A phenylalanine sits amid charged residues at one end of a long, largely helical site on acetylglutamate kinase from the Terrabacteria group. The sequence here may be one domain of the enzyme.

Target: MVIISIAAASPDLEATTNRLLRNAPDFARLFNHFYGSRVASKFEQLLTDHLVIAADLVNAAKSGNSQAAAVAEKRWYTNADEIVHFLNCINPYWTSKHMREMWYEHLALTKAEAVARLNKDFEEDIAIFDKIEKQALMMADSFSNGIIRQFCL

Starting binder, an 88-residue miniprotein: SPILVRLFFASIFINYFIMRLESTIYEIDLIIEILKKESDEENKEEIKKLIKILEVIKKIIEQIIKKYEQQKEIIRKLIDELEEEEAQ

In silico complex, binder last:
Amino acid sequence: MVIISIAAASPDLEATTNRLLRNAPDFARLFNHFYGSRVASKFEQLLTDHLVIAADLVNAAKSGNSQAAAVAEKRWYTNADEIVHFLNCINPYWTSKHMREMWYEHLALTKAEAVARLNKDFEEDIAIFDKIEKQALMMADSFSNGIIRQFCL
Amino acid sequence: SPILVRLFFASIFINYFIMRLESTIYEIDLIIEILKKESDEENKEEIKKLIKILEVIKKIIEQIIKKYEQQKEIIRKLIDELEEEEAQ
């Protein structure tokens, strides 16, 4: 019995969440330029909720509370549906079908990476991050194309 | 400009990538600290091997972060130049 337990090293979820929350203001600044402050504030709130719910999901999974994790995951997909609806309302080139497919894939990949990290499988974490990176660049293209088309840039 | 819009979104997602990778490094460092504290004569060589593996993984992540930091700086300079041109 010389196997080392890595189980106690949990991610510092509060520090991670705080760092990720800095992204919501950057999105809001860009949206404020094209859509004004009311739209930008709503989008910032939706993204902030998105990150907070993700943290709740990871906390529930880390504590072994499968019921709380299921509730948080349902809230997370409900928030994604709200984001998709909001985006389609402000820009018709961000179609509901395309946006939902991208946001749902983003959620599934993010959950898969969180599970790998909770299992201390950092090689798998990096492999999933490669997929997250590619999917997120497709999201960046989709956001860009919608704005370019709507404003005739 | 369409290029400015693309550069803005690229910058946002690159910042996101860097922050996620930095979070992974933080967690690896915490695990290395725990492994050092759990070391004894019975498991000493196993711990040494695990720490070496984790440090290799950390170095790979640091190289990825370095490449993204360089790309972020290039994007920032391009955005600044294009915004100056559009203001004229």

That phenylalanine is the target's F122. The binder lays its first helix along the site, and its second helix adds contacts near F122. Every structure and outcome here is a computed prediction, and none has been measured.

## Candidate 1

The binder changes from E to D at position 22, in the first helix, where the glutamate grazes target R19. Predicted binding is unchanged. The shorter aspartate makes no lasting contact, suggesting that the original touch matters little. The starting design remains the running best.

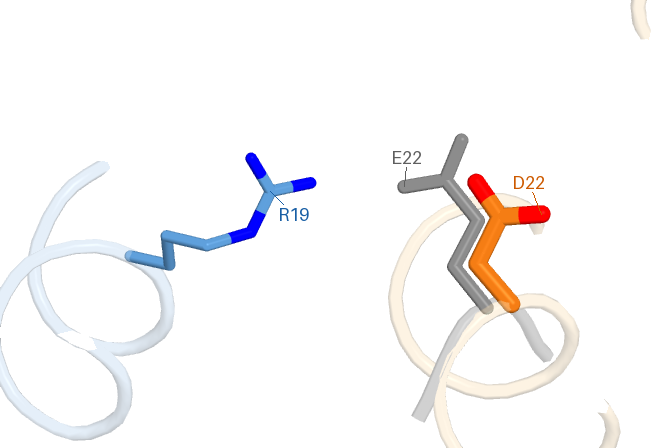
E to D at position 22 near target R19, with the old side chain gray, the new one orange and target residues blue. The close-ups each come from a single predicted structure, whose polar contacts are dashed; the text counts only contacts that most of the models share.

## Candidate 2

Two first-helix residues change: R to M at position 6 and L to V at position 30. The arginine hydrogen-bonds to target N145 and rests against I148; the leucine brushes target S10. The pair is predicted to be tolerated, without gain, and is not kept. Methionine still reaches I148, while valine makes no stable contact. The hydrogen bond may be dispensable here.

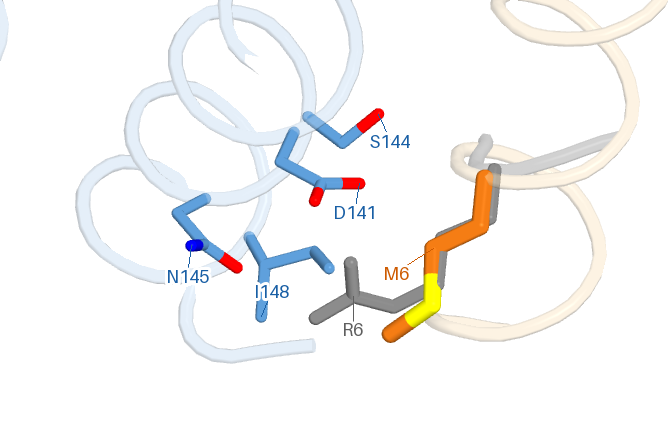
R to M at position 6, with target D141, S144, N145 and I148.

## Candidate 3

This candidate combines I to F at position 34, in the first helix, with E to K at position 46, in the second. Neither original residue steadily touches the target. The prediction comes out about level. Both replacements also stay clear, which probably explains the indifference. Neither is retained.

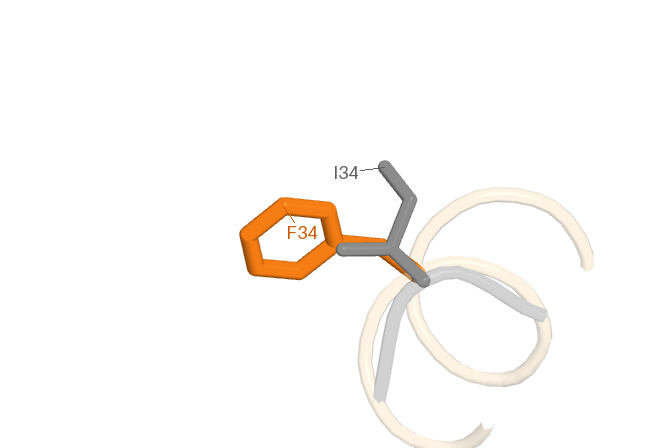
I to F at position 34, with the old binder overlaid on the new pose and no target residue close enough to draw.

## Candidate 4

The changes are R to F at position 6 and E to Q at position 27. Binder R6 meets target N145 and I148, while binder E27, farther along the first helix, lies against target F122. The candidate underperforms in silico and is dropped. The model cannot place it reliably, so its contacts offer no explanation, and neither change can be singled out.

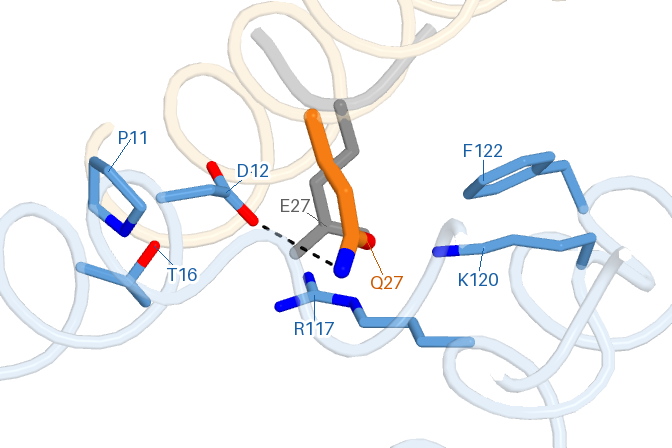
E to Q at position 27, with target P11, R117, K120 and F122.

## Candidate 5

Next come F to L at position 9 and E to F at position 27. Binder F9, in the first helix, nestles among target F27, L30, F143, S144 and I147; binder E27 meets target F122. Predicted binding is reduced, and both are discarded.

Leucine no longer reaches target F27 or I147. The new phenylalanine touches target R117 and F122, but binder F8 and I28 lose their contacts. An underfilled hydrophobic pocket, the loss of an acid near basic residues, or both could be responsible.

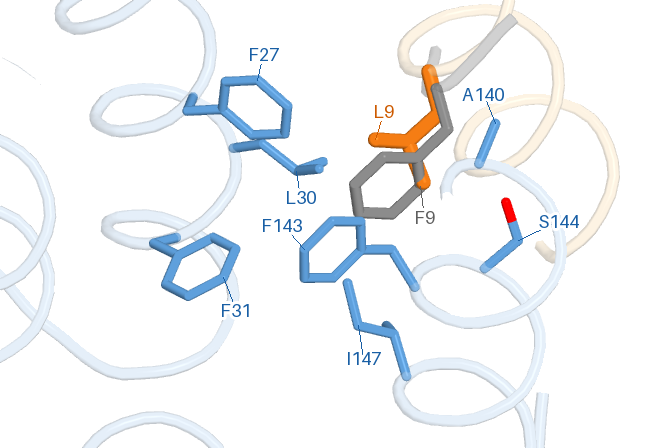
F to L at position 9, with target F27, L30, F143 and I147.

## Candidate 6

This candidate makes E to D at position 38 and E to N at position 46, one in each helix, both without stable target contacts. By the model, it is about as likely to bind. The replacements likewise appear to lie outside the interface, and the running best stands.

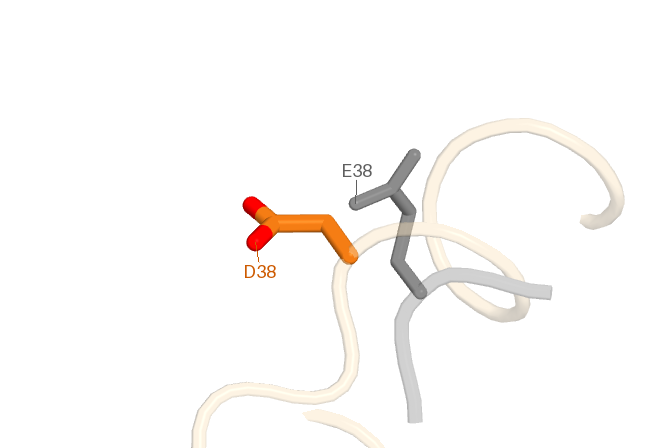
E to D at position 38, with no target residue close enough to draw.

## Candidate 7

The second helix takes I to Y at position 57, where isoleucine only skims target E123 and I126. The candidate comes out far ahead in the prediction and becomes the running best.

Tyrosine settles against target F122 and I126, its larger ring plausibly covering hydrophobic surface that isoleucine hardly reaches. Shifts elsewhere may contribute: binder Y16 gains a hydrogen bond to target H106, and binder R20 gains one to target T110 while leaving F129.

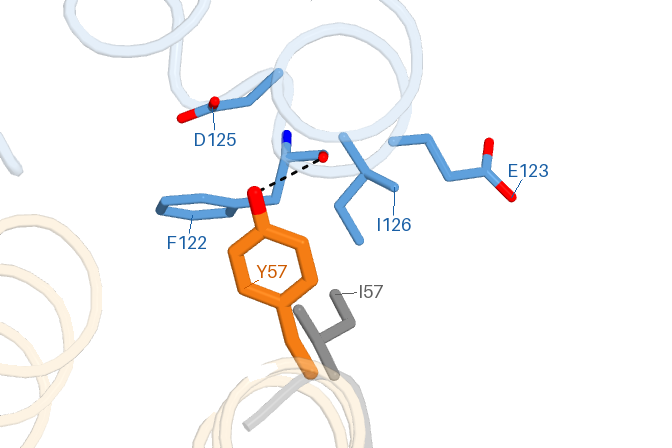
I to Y at position 57, with target F122, E123 and I126.

## Candidate 8

The first helix takes F to M at position 13 and R to K at position 20. The phenylalanine contacts target F27, A136, M139, A140 and F143. The arginine forms a salt bridge with target E113, a hydrogen bond with T110 and a backbone hydrogen bond with R117. Predicted binding is improved, and both changes join the running best.

Methionine keeps only A136 and A140, and lysine only the salt bridge. Binder F9 gains target A140, while binder Y16 loses target H106. These mostly diminished contacts do not explain the gain, and the credit cannot be divided.

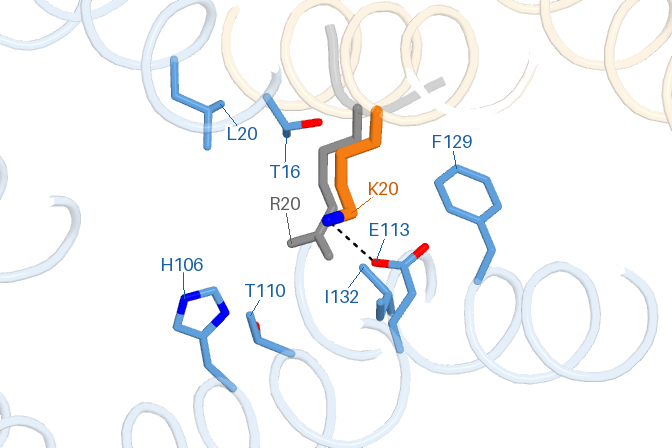
R to K at position 20, with target H106, T110, E113 and F129.

## Candidate 9

At the start of the first helix comes P to A at position 2, where proline leans on target I148 and L153. The change is predicted to be neutral and is not carried forward. Alanine keeps both contacts, so a small nonpolar side chain seems sufficient.

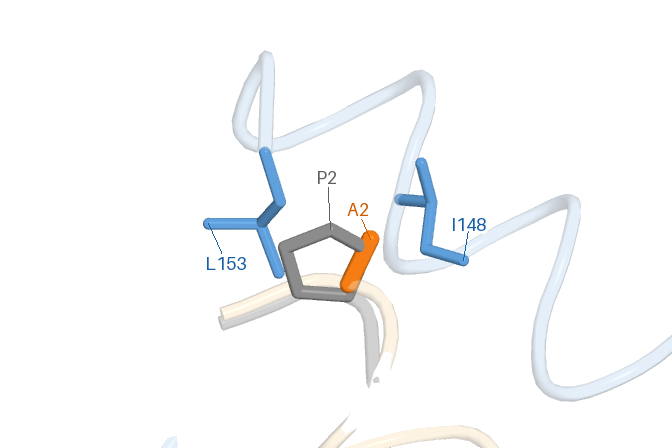
P to A at position 2, with target I148 and L153.

## Candidate 10

This candidate pairs M to L at position 13 with N to L at position 15. The methionine rests on target A136 and A140; the asparagine, also in the first helix, grazes target N23 and D26. It is less likely to bind, by the model, and is set aside.

Binder L13 trades A140 for L137, and binder L15 meets target N23. Despite new polar contacts elsewhere, binder F9 loses target F27 and A140. Branched leucine may fit less well than flexible methionine, though position 15 could equally be responsible.

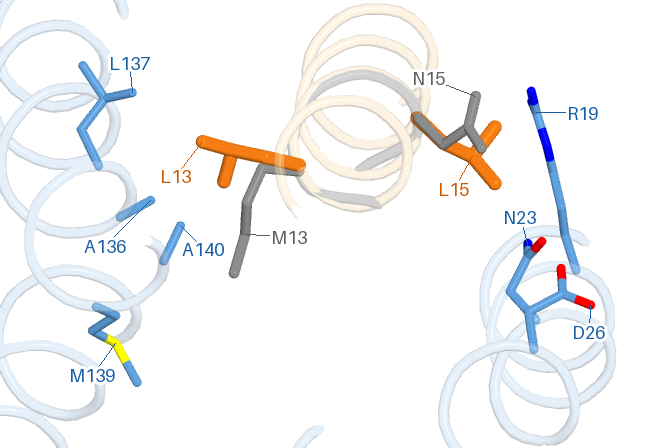
M to L at position 13 and N to L at position 15, with target N23, D26, A136, L137 and A140.

## Candidate 11

The second helix takes Y to L at position 57 and I to V at position 61. The tyrosine covers target F122, E123 and I126, and the isoleucine meets target I126. The pair is predicted to be damaging and is not kept.

Leucine hardly reaches F122 or I126, valine retains I126, and binder E27 loses a salt bridge to target R117. This fits the value of the ring seen in candidate 7, although valine may share the blame.

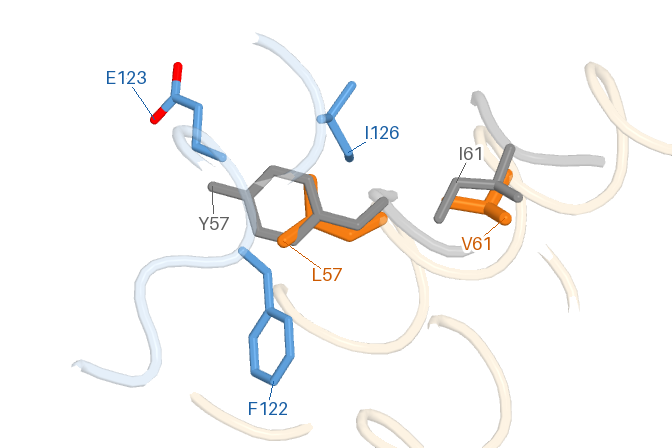
Y to L at position 57 and I to V at position 61, with target F122, E123 and I126.

## Candidate 12

The first helix takes L to F at position 21 and E to Q at position 33. The leucine contacts target F129; the glutamate has no steady partner. The candidate comes out behind in the prediction, leaving the running best in place. Phenylalanine still meets F129, glutamine stays clear, and contacts appear elsewhere, so the interface gives no evident reason.

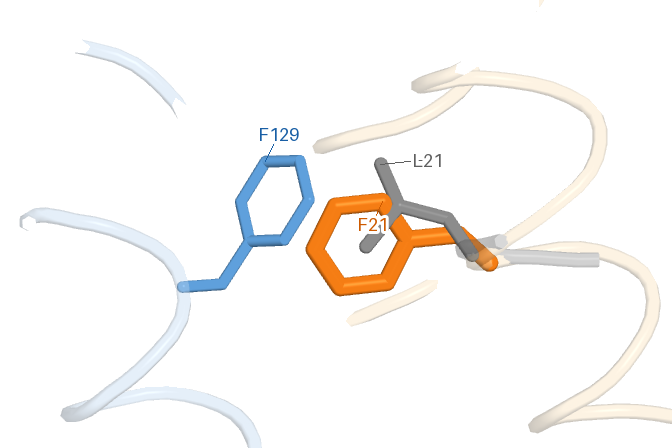
L to F at position 21, with target F129.

## Candidate 13

The single change is R to A at position 6. In the running best, this arginine forms a salt bridge with target D141, hydrogen-bonds to N145 and lies against I148. Predicted binding is reduced, so arginine stays. Alanine merely brushes target S144. Since methionine was tolerated in candidate 2, lost reach may matter more than lost charge.

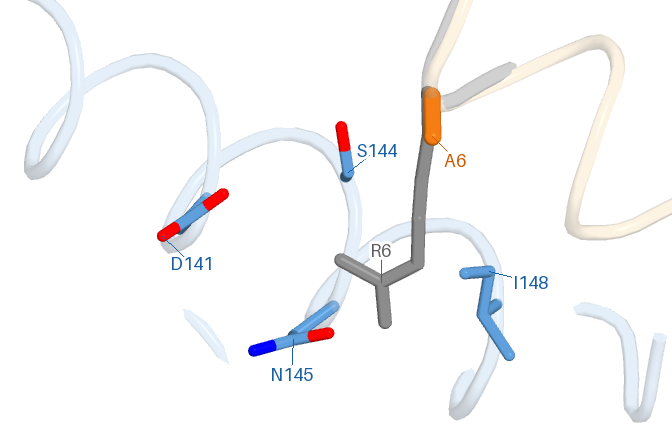
R to A at position 6, with target D141, S144, N145 and I148.

## Candidate 14

Each helix takes a change: S to E at position 23 and I to K at position 64. The serine hydrogen-bonds to target R117, while the isoleucine skims target F129 and E133. The candidate outperforms the running best in silico and replaces it.

Glutamate gives up the hydrogen bond and rests on target T16. Lysine forms salt bridges with target D130 and E133. A positive charge beside these acids is a plausible benefit, but neither change is tested alone.

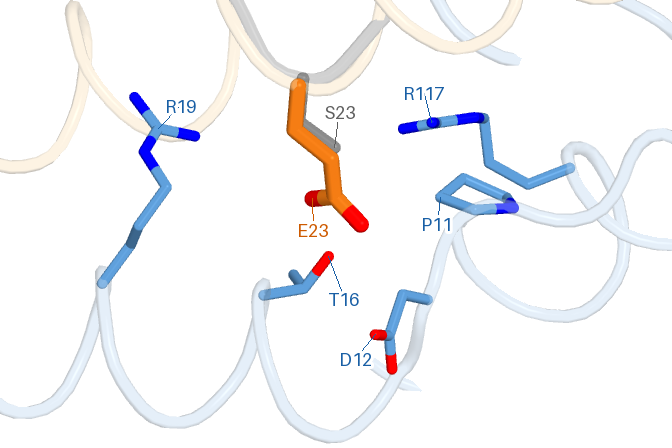
S to E at position 23, with target T16, R19 and R117.

## Candidate 15

The change is R to T at position 6, where arginine now lies against target S144 and I148 and hydrogen-bonds to N145. It is predicted to be damaging and is not adopted. Threonine only grazes S144 and I148. Like alanine, it is probably too short.

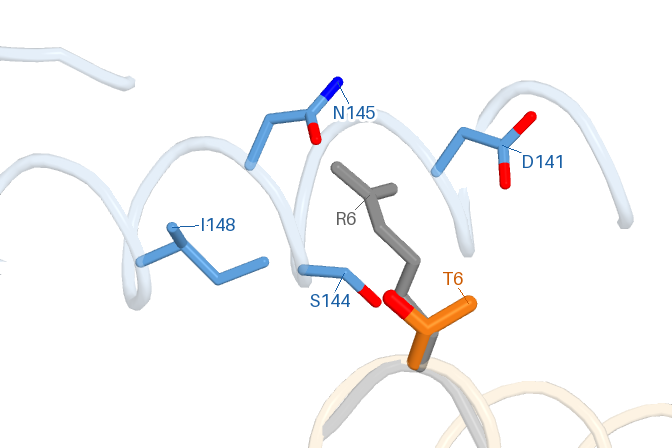
R to T at position 6, with target D141, S144, N145 and I148.

## What the predictions favor

The overall best is candidate 14, carrying M13, K20, E23, Y57 and K64. It comes out far ahead of the start in the prediction, with a confidently modelled interface.

Final binder: SPILVRLFFASIMINYFIMKLEETIYEIDLIIEILKKESDEENKEEIKKLIKILEVYKKIIEQKIKKYEQQKEIIRKLIDELEEEEAQ

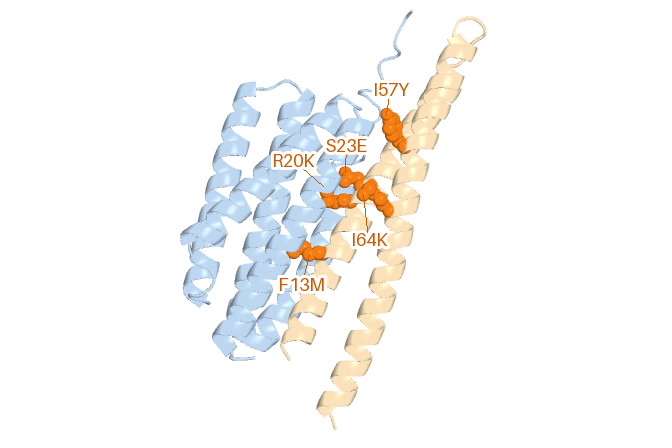
The final complex, with the target pale blue, the binder pale orange and side chains that differ from the start as orange spheres.

The predictions most clearly favor a large aromatic side chain at binder position 57, against target F122 and I126. They also favor a long side chain at position 6 that reaches target I148. Binder F9 fills the pocket near target F143, and binder F17 and L21 cover target F129.

Charged residues in the best design meet their opposites: binder K20 with target E113, binder E27 with target R117 and K120, and binder K64 with target D130 and E133. Support for these, and for methionine at position 13, comes from paired changes and is less certain.

The predictions argue against short side chains at position 6. More tentatively, they discourage leucine at positions 9, 13 and 57, phenylalanine at position 21, and removing the acid at position 27.